Q: The target is the type IV secretion system putative lipoprotein VirB7 from Sphingomonas: MKRSLLALPIAAMLAGCLSTPPPPPAPYRAIGTEPFWNLLIDEHHITFTQMDGQPVQQPTPRPINGIAGEIYQTPRIHVNIVHSRSCSDGMSDRVYPDTVQVDVDGRRFNGCGGL

The starting binder is a nanobody: EVQLVESGGGLVQPGGSLRLSCAASRFISGAKALYWVRQAPGKGLEWVSEIDGDDGDTKYPDSVKGRFTISRDNAKNTLYLQMNSLRPEDTAVYYCAALYDYRTGLSYYQRFYRGQGTLVTVSS

Computed backbone of the complex, before any changes:
């Protein structure tokens, strides 16, 4: 068998093991309930999801950091995260550290994030 | 892919009760969140219940709080909605939905799955 061998699942452990890379950091999550939506931000993508329609995904840019939070800007998604230390989804006793506003294709969505 | 099939809808008088079921084709124990949503005629989707997949916390809007109860049975791959004290304004198509997190390489994404719905009519 010819492996172009690239780095593969390391099965055999004789005198040494290939290191596994560390897992990627957990994504940042935000949600809203009116209308219902979810947002994930990881190192590679911002993904906005609603019940209806296809998700909108954009490459994660370097954020713009401010005194009160961060802004992510992409062609289709603009995210404004404010570290308000208190955001309620209005439906549970859960308190979120962040207030989040998302613009997607010219539509605005409001919610909470950081948990 | 995950497929969800709702059942238990029907005609009920005001003040009555119904229990909706949602059978899933794959394990619901892996979902990040499970939901019931509804759509009244001519309206958009309204969120009526959520159960968090990690800690089991439940959420309800004021319009149904105290009357509706979401629950799950992971062994049966089934989500439930107990609806009590039904009102005419609860008339809608009810859908169950599930949110799963996925990973591809070094990135995460989410996918919603939603069933085809079951009709609940609350009328005299």
């Amino acid at each position: 068998m010819k492996r172009s061998l690239l780095a593969l699942p390391i099965a055999a452990m004789l005198a040494g093991c290939l290191s596994t890379p560390p897992p990627p950091p957990a994504p940042y999550r935000a949600i809203g309930t009116e209308p219902f939506w979810n947002l994930l931000i990881d190192e590679h993508h911002i993904t906005f999801t609603q019940m209806d329609g296809q998700p909108v995904q954009q490459p994660t840019p370097r954020p713009i950091n401010g005194i009160a939070g961060e802004i992510y800007q992409t062609p289709r998604i603009h995210v404004n995260i404010v570290h308000s230390r208190s955001c309620s989804d209005g439906m549970s006793d859960r308190v979120y550290p962040d207030t989040v506003q998302v613009d997607v294709d010219g539509r605005r969505f409001n919610g909470c994030g950081g948990l | 892919e995950v497929q969800l099939v709702e059942s238990g809808g029907g005609l009920v008088q005001p003040g009555g009760s119904l229990r909706l079921s949602c059978a899933a084709s794959r394990f619901i124990s892996g979902a990040k969140a499970l939901y019931w949503v509804r759509q009244a005629p001519g309206k958009g989707l309204e969120w009526v219940s959520e159960i968090d997949g990690d800690d089991g916390d439940t959420k309800y809007p004021d319009s149904v709080k105290g009357r509706f109860t979401i629950s799950r049975d992971n062994a049966k791959n089934t989500l439930y909605l107990q609806m009590n004290s039904l009102r005419p304004e609860d008339t809608a198509v009810y859908y169950c939905a599930a949110l799963y997190d996925y990973r591809t390489g070094l990135s995460y994404y989410q996918r919603f799955y939603r069933g085809q719905g079951t009709l609940v009519t609350v009328s005299s």

Where do they meet?

A: Numbering each chain sequentially, the site covers target strands and nearby loops. Target F36, M51 and M91 offer a hydrophobic surface to binder Y35, W47 and F112. The binder's CDR2 loop faces target D89 and R94, while CDR3 reaches across target L40 toward D42, H45 and P24. All structures and binding changes here are computed by a model, not measured.

Q: How would D52L, D57I and S107N change the interaction with the target?

A: They are predicted to weaken it. In the starting binder, D52 and D57 in CDR2 form salt bridges with target R94, and S107 in CDR3 hydrogen-bonds to target D42 and H45. The variant cannot be placed reliably, but leucine and isoleucine cannot supply that charge pairing, which may contribute. The starting design remains the template, the best so far on which each variant is built.

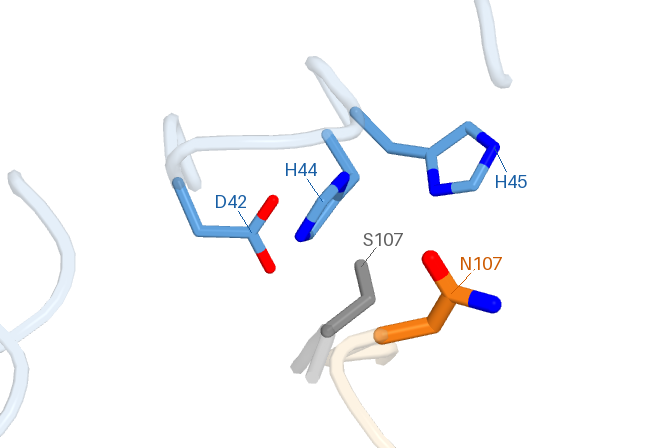
S107N beside target D42, H44 and H45, with the old side chain gray, the new one orange and target residues blue. Each close-up shows one of several predicted models, with close polar atoms joined by dashes; the description keeps to bonds found in a majority of the models.

Q: How's binding affected by D101E?

A: Positively, in the prediction. In CDR3, aspartate only grazes target L40, whereas glutamate forms a salt bridge with target R29. The extra methylene probably gives the charge the reach it needs. Elsewhere, binder V37 gains contact with target M51, although binder D52 loses its bridge to target R94. D101E joins the template.

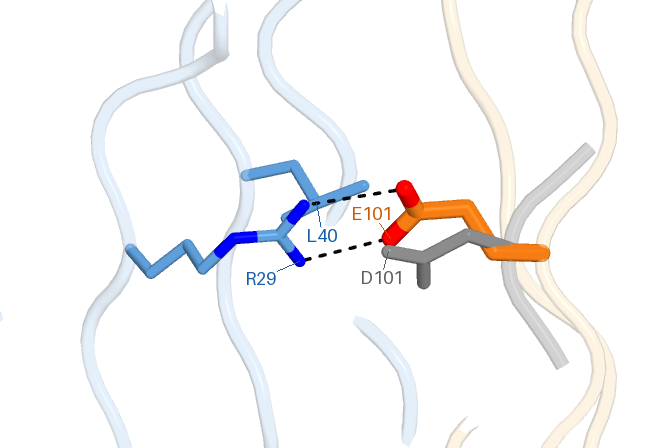
D101E with target R29 and L40.

Q: What does L106H do to binding?

A: Nothing notable; predicted binding holds steady. Both leucine and histidine at this CDR3 position rest against target H44, suggesting that the contact does not need a purely hydrophobic side chain. The template keeps leucine.

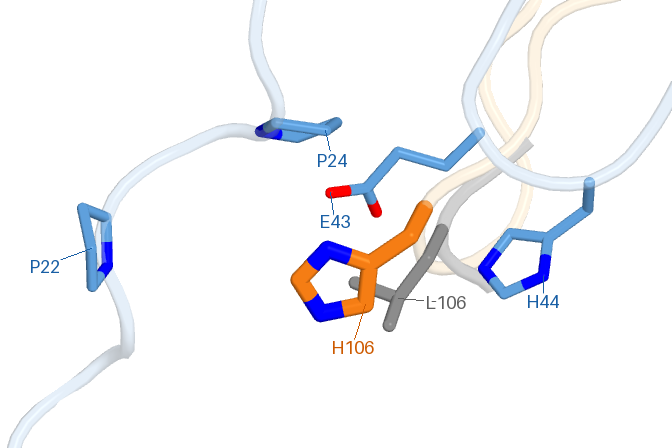
L106H near target P22, P24, E43 and H44.

Q: Does the binder bind the target better with K32E and F112L?

A: No, it is predicted to bind far worse. Binder K32 in CDR1 sits near the similarly charged target R29, and F112 in CDR3 lies against target F36, N38, T49, Q50 and M51. Reversing the charge looks attractive on paper, while leucine may cover less of that broad patch. With no dependable model of the new complex, this variant cannot separate their effects.

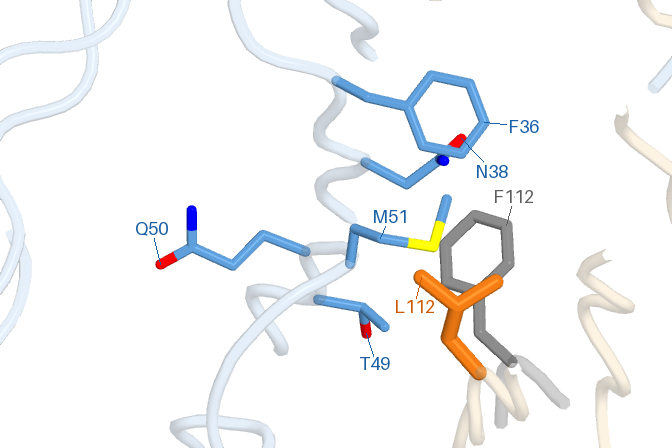
F112L among target F36, N38, T49, Q50 and M51.

Q: Relative to the template, would E101Y, Y108Q and Q110Y be expected to raise or lower binding?

A: Lower it, most likely, and by a lot. All are in CDR3: E101 pairs with target R29, Y108 lies against target P24 and P27, and Q110 touches target L40. The new contacts are uncertain. Losing the charge, removing a ring that suits prolines and adding bulk beside target L40 could each contribute.

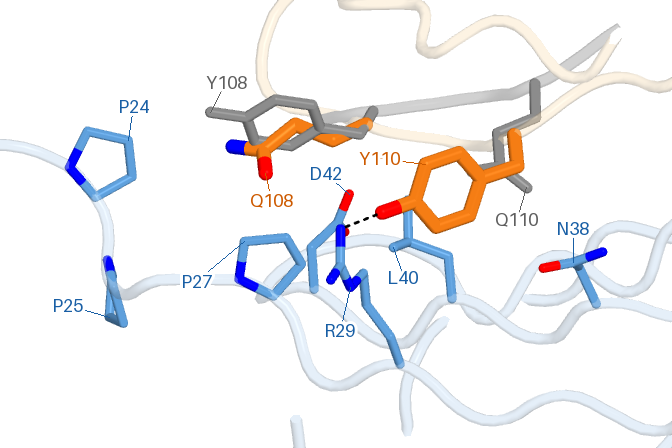
Y108Q and Q110Y with target residues including P24, P27, L40 and D42.

Q: How would F112L alone change the interaction?

A: It would weaken it, according to the model. No reliable arrangement emerges, but leucine probably cannot replace the flat ring spanning the patch around target F36 and M51. The drop is smaller than with K32E included, so that charge reversal appears to add harm, for reasons the contacts don't explain.

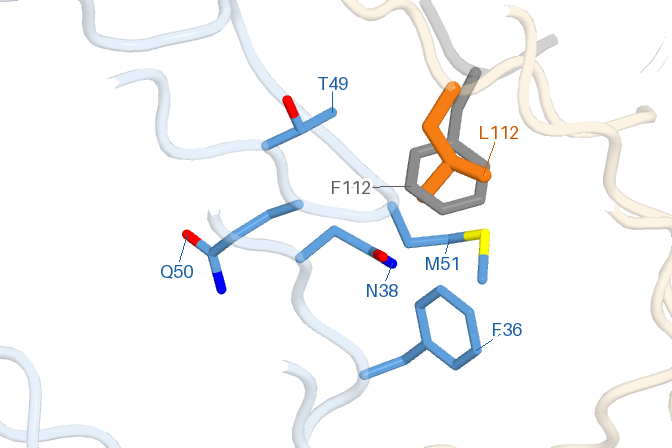
F112L beside target F36, N38, T49, Q50 and M51.

Q: How's binding affected by L106N and S107N?

A: Negatively, by prediction. Binder L106 touches target H44, and S107 hydrogen-bonds to target D42 and H45; where the asparagines would sit is unclear. Since position 106 tolerates histidine, suspicion falls on replacing serine's compact hydroxyl with a longer amide, though that substitution is not isolated.

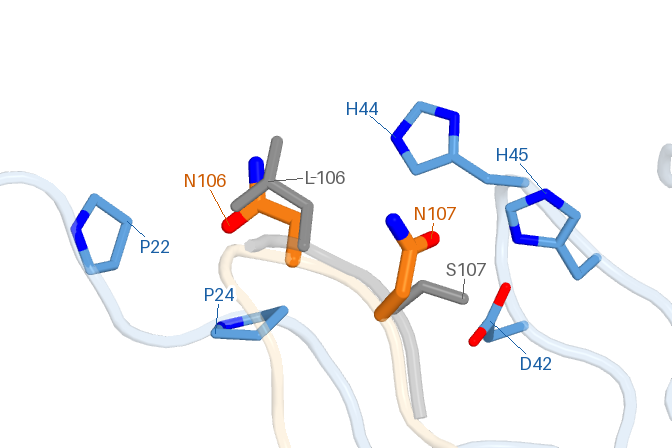
L106N and S107N near target P24, D42, H44 and H45.

Q: What do S107N and F112V do to binding?

A: They sharply weaken predicted binding, and the binder's placement becomes uncertain. Valine offers even less surface than leucine to the patch around target M51, while asparagine may disturb the hydrogen bonds to target D42 and H45. Separate CDR3 anchors may be failing together.

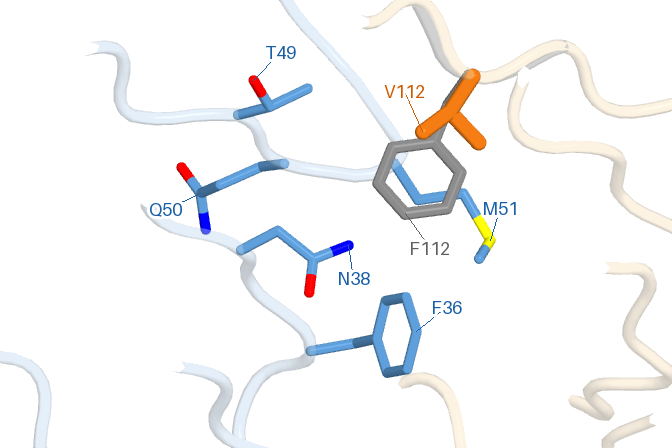
F112V laid onto the earlier design's pose, with target F36, N38, T49, Q50 and M51.

Q: Does the binder bind better with E50M and K59W?

A: Yes, better, in the model. In CDR2, E50 has no consistent partner, while methionine reaches target M91. Binder K59 pairs with target D89 and hydrogen-bonds to Y96, but also sits near the target's positive R94. Tryptophan instead lies along target M91, S92 and D93, and binder D52 regains its bridge to target R94. Added packing and reduced repulsion plausibly outweigh the lost polar contacts. Both substitutions enter the template.

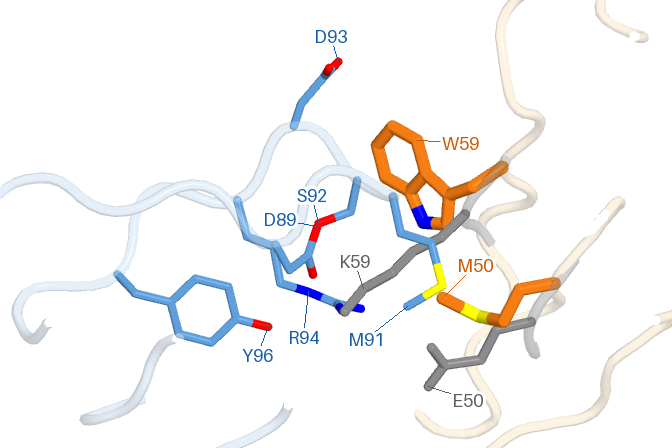
K59W and E50M with target D89, M91, S92, D93, R94 and Y96.

Q: Would Y35F, D57T and L106G be expected to raise or lower binding relative to the template?

A: Neither; predicted binding is about the same. In CDR1, phenylalanine keeps tyrosine's contacts with target F36 and M51, so the hydroxyl seems dispensable. Neither residue at binder position 57 has a steady partner here, and glycine gives up most of leucine's contact with target P24 and H44. The template is unchanged.

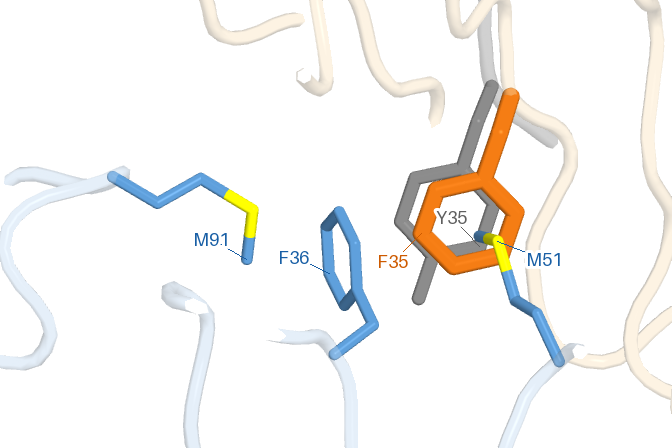
Y35F beside target F36, M51 and M91.

Q: How would M50E, L106G and Q110E change the interaction?

A: They would be expected to weaken it. Binder Q110 touches target N38 and L40, and glutamate there adds a salt bridge to target R29 and a hydrogen bond to N38. However, binder positions 50 and 59 both lose their packing against target M91, and G106 makes little contact. The new polar contacts apparently cannot make up for the lost packing.

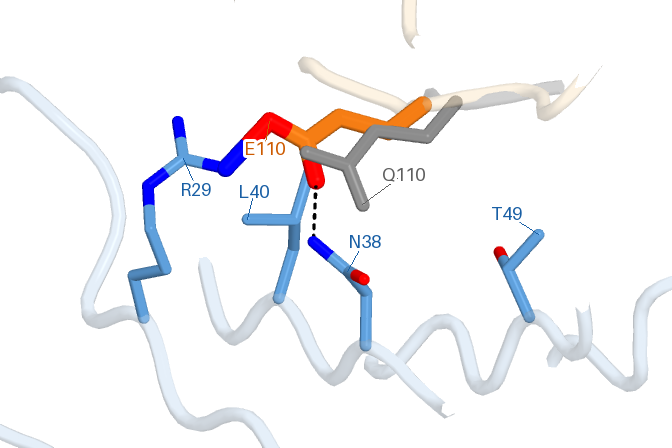
Q110E with target R29, N38, L40 and T49.

Q: How's binding affected by K32Y, W59K and L106G?

A: Negatively, the model suggests. Tyrosine replaces an unfavorable charge near target R29 with packing and a hydrogen bond, while glycine only brushes target H44. Lysine at binder position 59 gives up tryptophan's contact with target M91, S92 and D93 and returns a positive charge near R94, a plausible source of the decline.

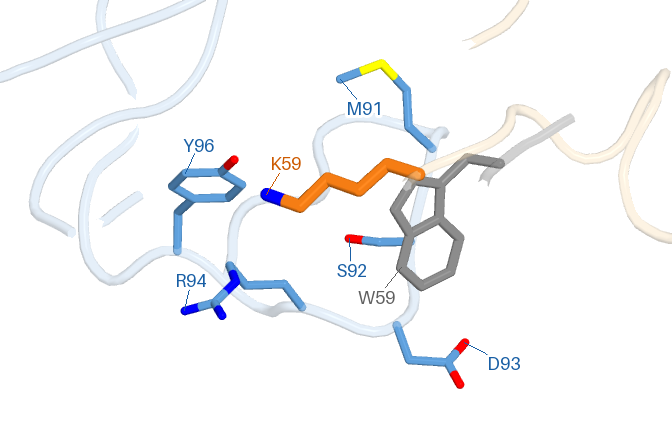
W59K near target M91, S92, D93, R94 and Y96.

Q: What do Y35W and W59S do to binding?

A: They weaken it in the prediction. The larger ring at binder position 35 keeps target F36 but loses M51, and binder W47 loses its own contact with target F36. Serine seems too small to cover the target loop around M91 and S92 as tryptophan does. Either change could be responsible.

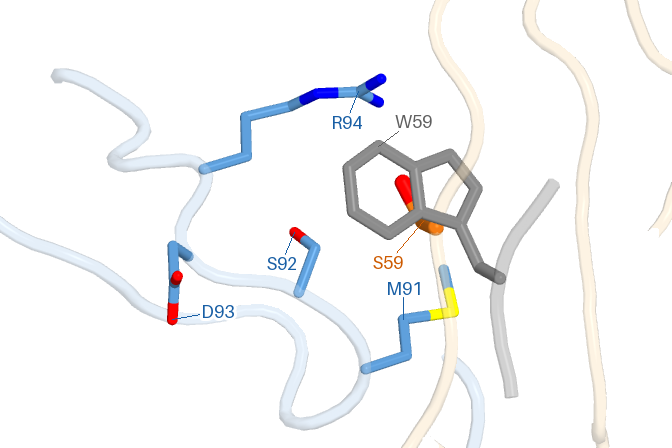
W59S beside target M91, S92, D93 and R94.

Q: Does the binder bind better with Y109F and F112P?

A: No, worse, as modelled. In CDR3, position 109 trades a glancing contact with target L40 for packing against Q57. Binder F112 covers target T49, Q50 and M51, but proline retains only T49 and also constrains the backbone. That loss probably dominates, despite new polar contacts from CDR2.

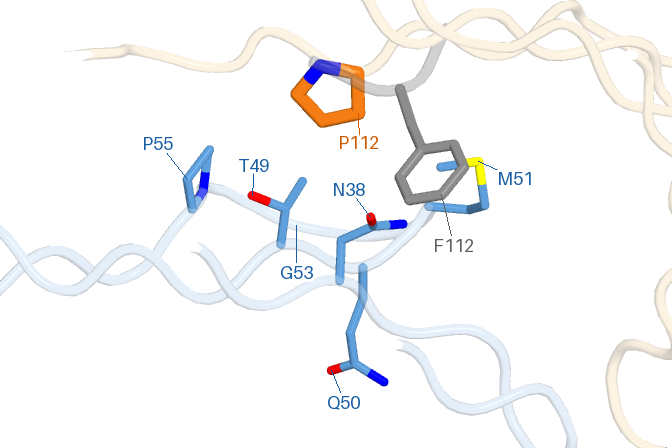
F112P with target residues including T49, Q50 and M51.

Q: Relative to the template, would M50E, L106D and F112G be expected to raise or lower binding?

A: Lower it greatly, most likely. The original side chains meet target M91, the P24 and H44 region, and the patch from T49 to M51, respectively. The variant has no trustworthy placement, but exchanging hydrophobic groups for charges or for no side chain plausibly strips away much of that packing.

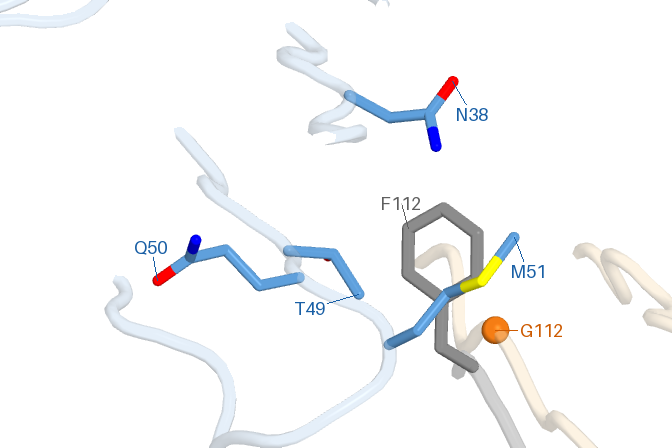
F112G beside target N38, T49, Q50 and M51.

Q: How would W59K, E101D and L106G change the interaction?

A: They are predicted to weaken it greatly. Lysine keeps tryptophan's contact with target M91 and S92, loses D93 and pairs with D89. Aspartate still bridges to target R29, and glycine loses most of leucine's packing. A missing ring and a shorter acid may matter, but these contacts don't explain so large a drop.

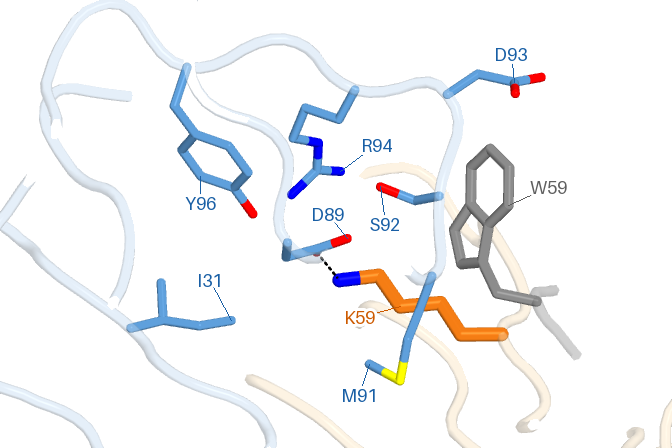
W59K with target residues including D89, M91, S92 and R94.

Q: How's binding affected by A33F, Y35F and D57T?

A: Very positively, in the prediction. In CDR1, A33 has no stable contact, whereas phenylalanine reaches the hydrophobic target I31. Binder F35 keeps target F36 and M51, and T57 now packs against and hydrogen-bonds to target R94, where the template's aspartate has no steady partner. Y35F and D57T make little difference alongside L106G, which points toward A33F, though it is not tested alone. All three enter the template.

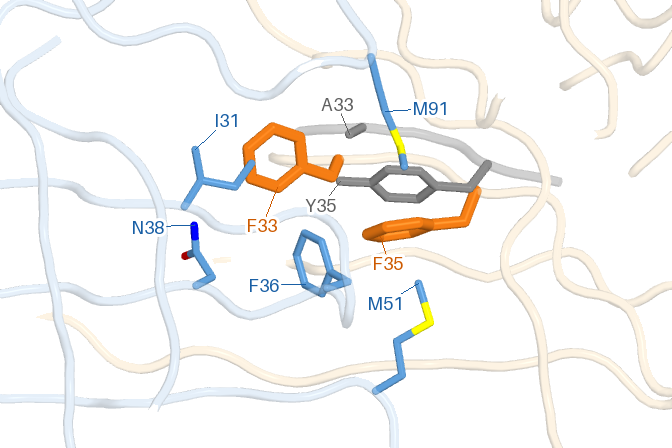
Y35F and A33F with target I31, F36, N38, M51 and M91.

Q: What does L106G alone do to binding?

A: Nothing notable; computed binding stays level. Leucine rests on target P24, while glycine merely skims target D42 and H44. This side chain apparently contributes little, and the template stays as it is.

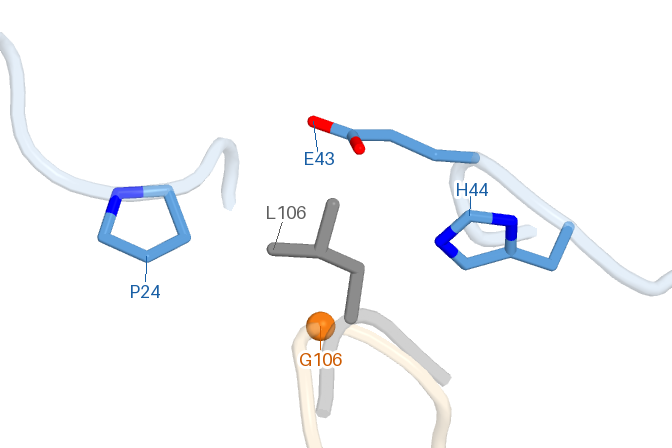
L106G near target P24, E43 and H44.

Q: Does the binder bind better with T57S, W59K and L106Y?

A: No, predicted binding is far worse. Serine touches target S92 but loses threonine's hold on R94. Lysine shifts toward target T33 and G90, keeping M91 but giving up tryptophan's contacts with D89, S92 and R94. Binder Y60 also loses its backbone hydrogen bond to target M91. Tyrosine preserves leucine's contact with target P24, so the CDR2 substitutions are the likelier cause.

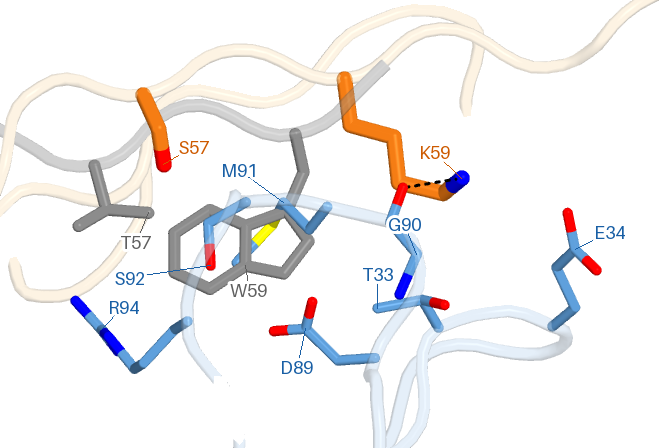
W59K and T57S with target residues including T33, D89, G90, M91, S92 and R94.

Q: Which design comes out best overall?

A: The one carrying A33F, Y35F, E50M, D57T, K59W and D101E. Its interface is confidently modelled, and it is predicted to bind far better than the start.

Its sequence is: EVQLVESGGGLVQPGGSLRLSCAASRFISGAKFLFWVRQAPGKGLEWVSMIDGDDGTTWYPDSVKGRFTISRDNAKNTLYLQMNSLRPEDTAVYYCAALYEYRTGLSYYQRFYRGQGTLVTVSS

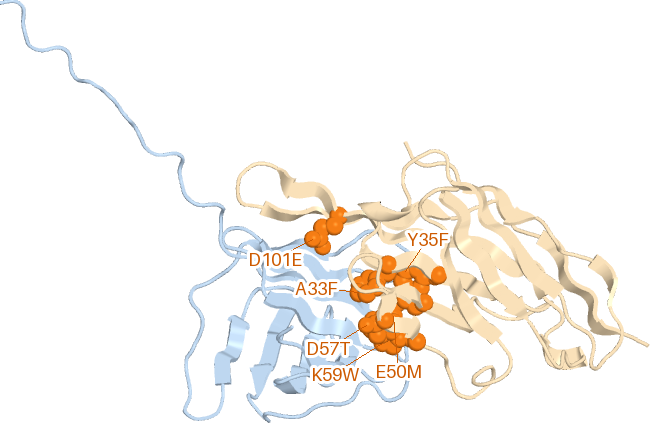
The final complex, with the target pale blue, the binder pale orange and side chains that differ from the start as orange spheres.

Q: What does this target want from a binder?

A: The predictions favor broad hydrophobic and aromatic coverage: binder F33 against target I31, F35 and F112 around target F36 and M51, and W59 along the target's M91 loop, supported by binder W47 and M50. The evidence is most direct for F112, since the other tested positions change only in combinations.

Around that core, they favor well-placed polar groups: glutamate at binder position 101 to reach target R29, binder D52, D55 and T57 around target R94, and a small hydroxyl at 107 for target D42 and H45. Binder Y108 supplies a ring beside the target's prolines, while position 106 accepts leucine, histidine or glycine.

They argue against shrinking binder F112, putting lysine or serine at 59, returning glutamate to 50, shortening E101 or placing asparagine at 107. In these variants, a new salt bridge does not rescue predicted binding when core packing is lost.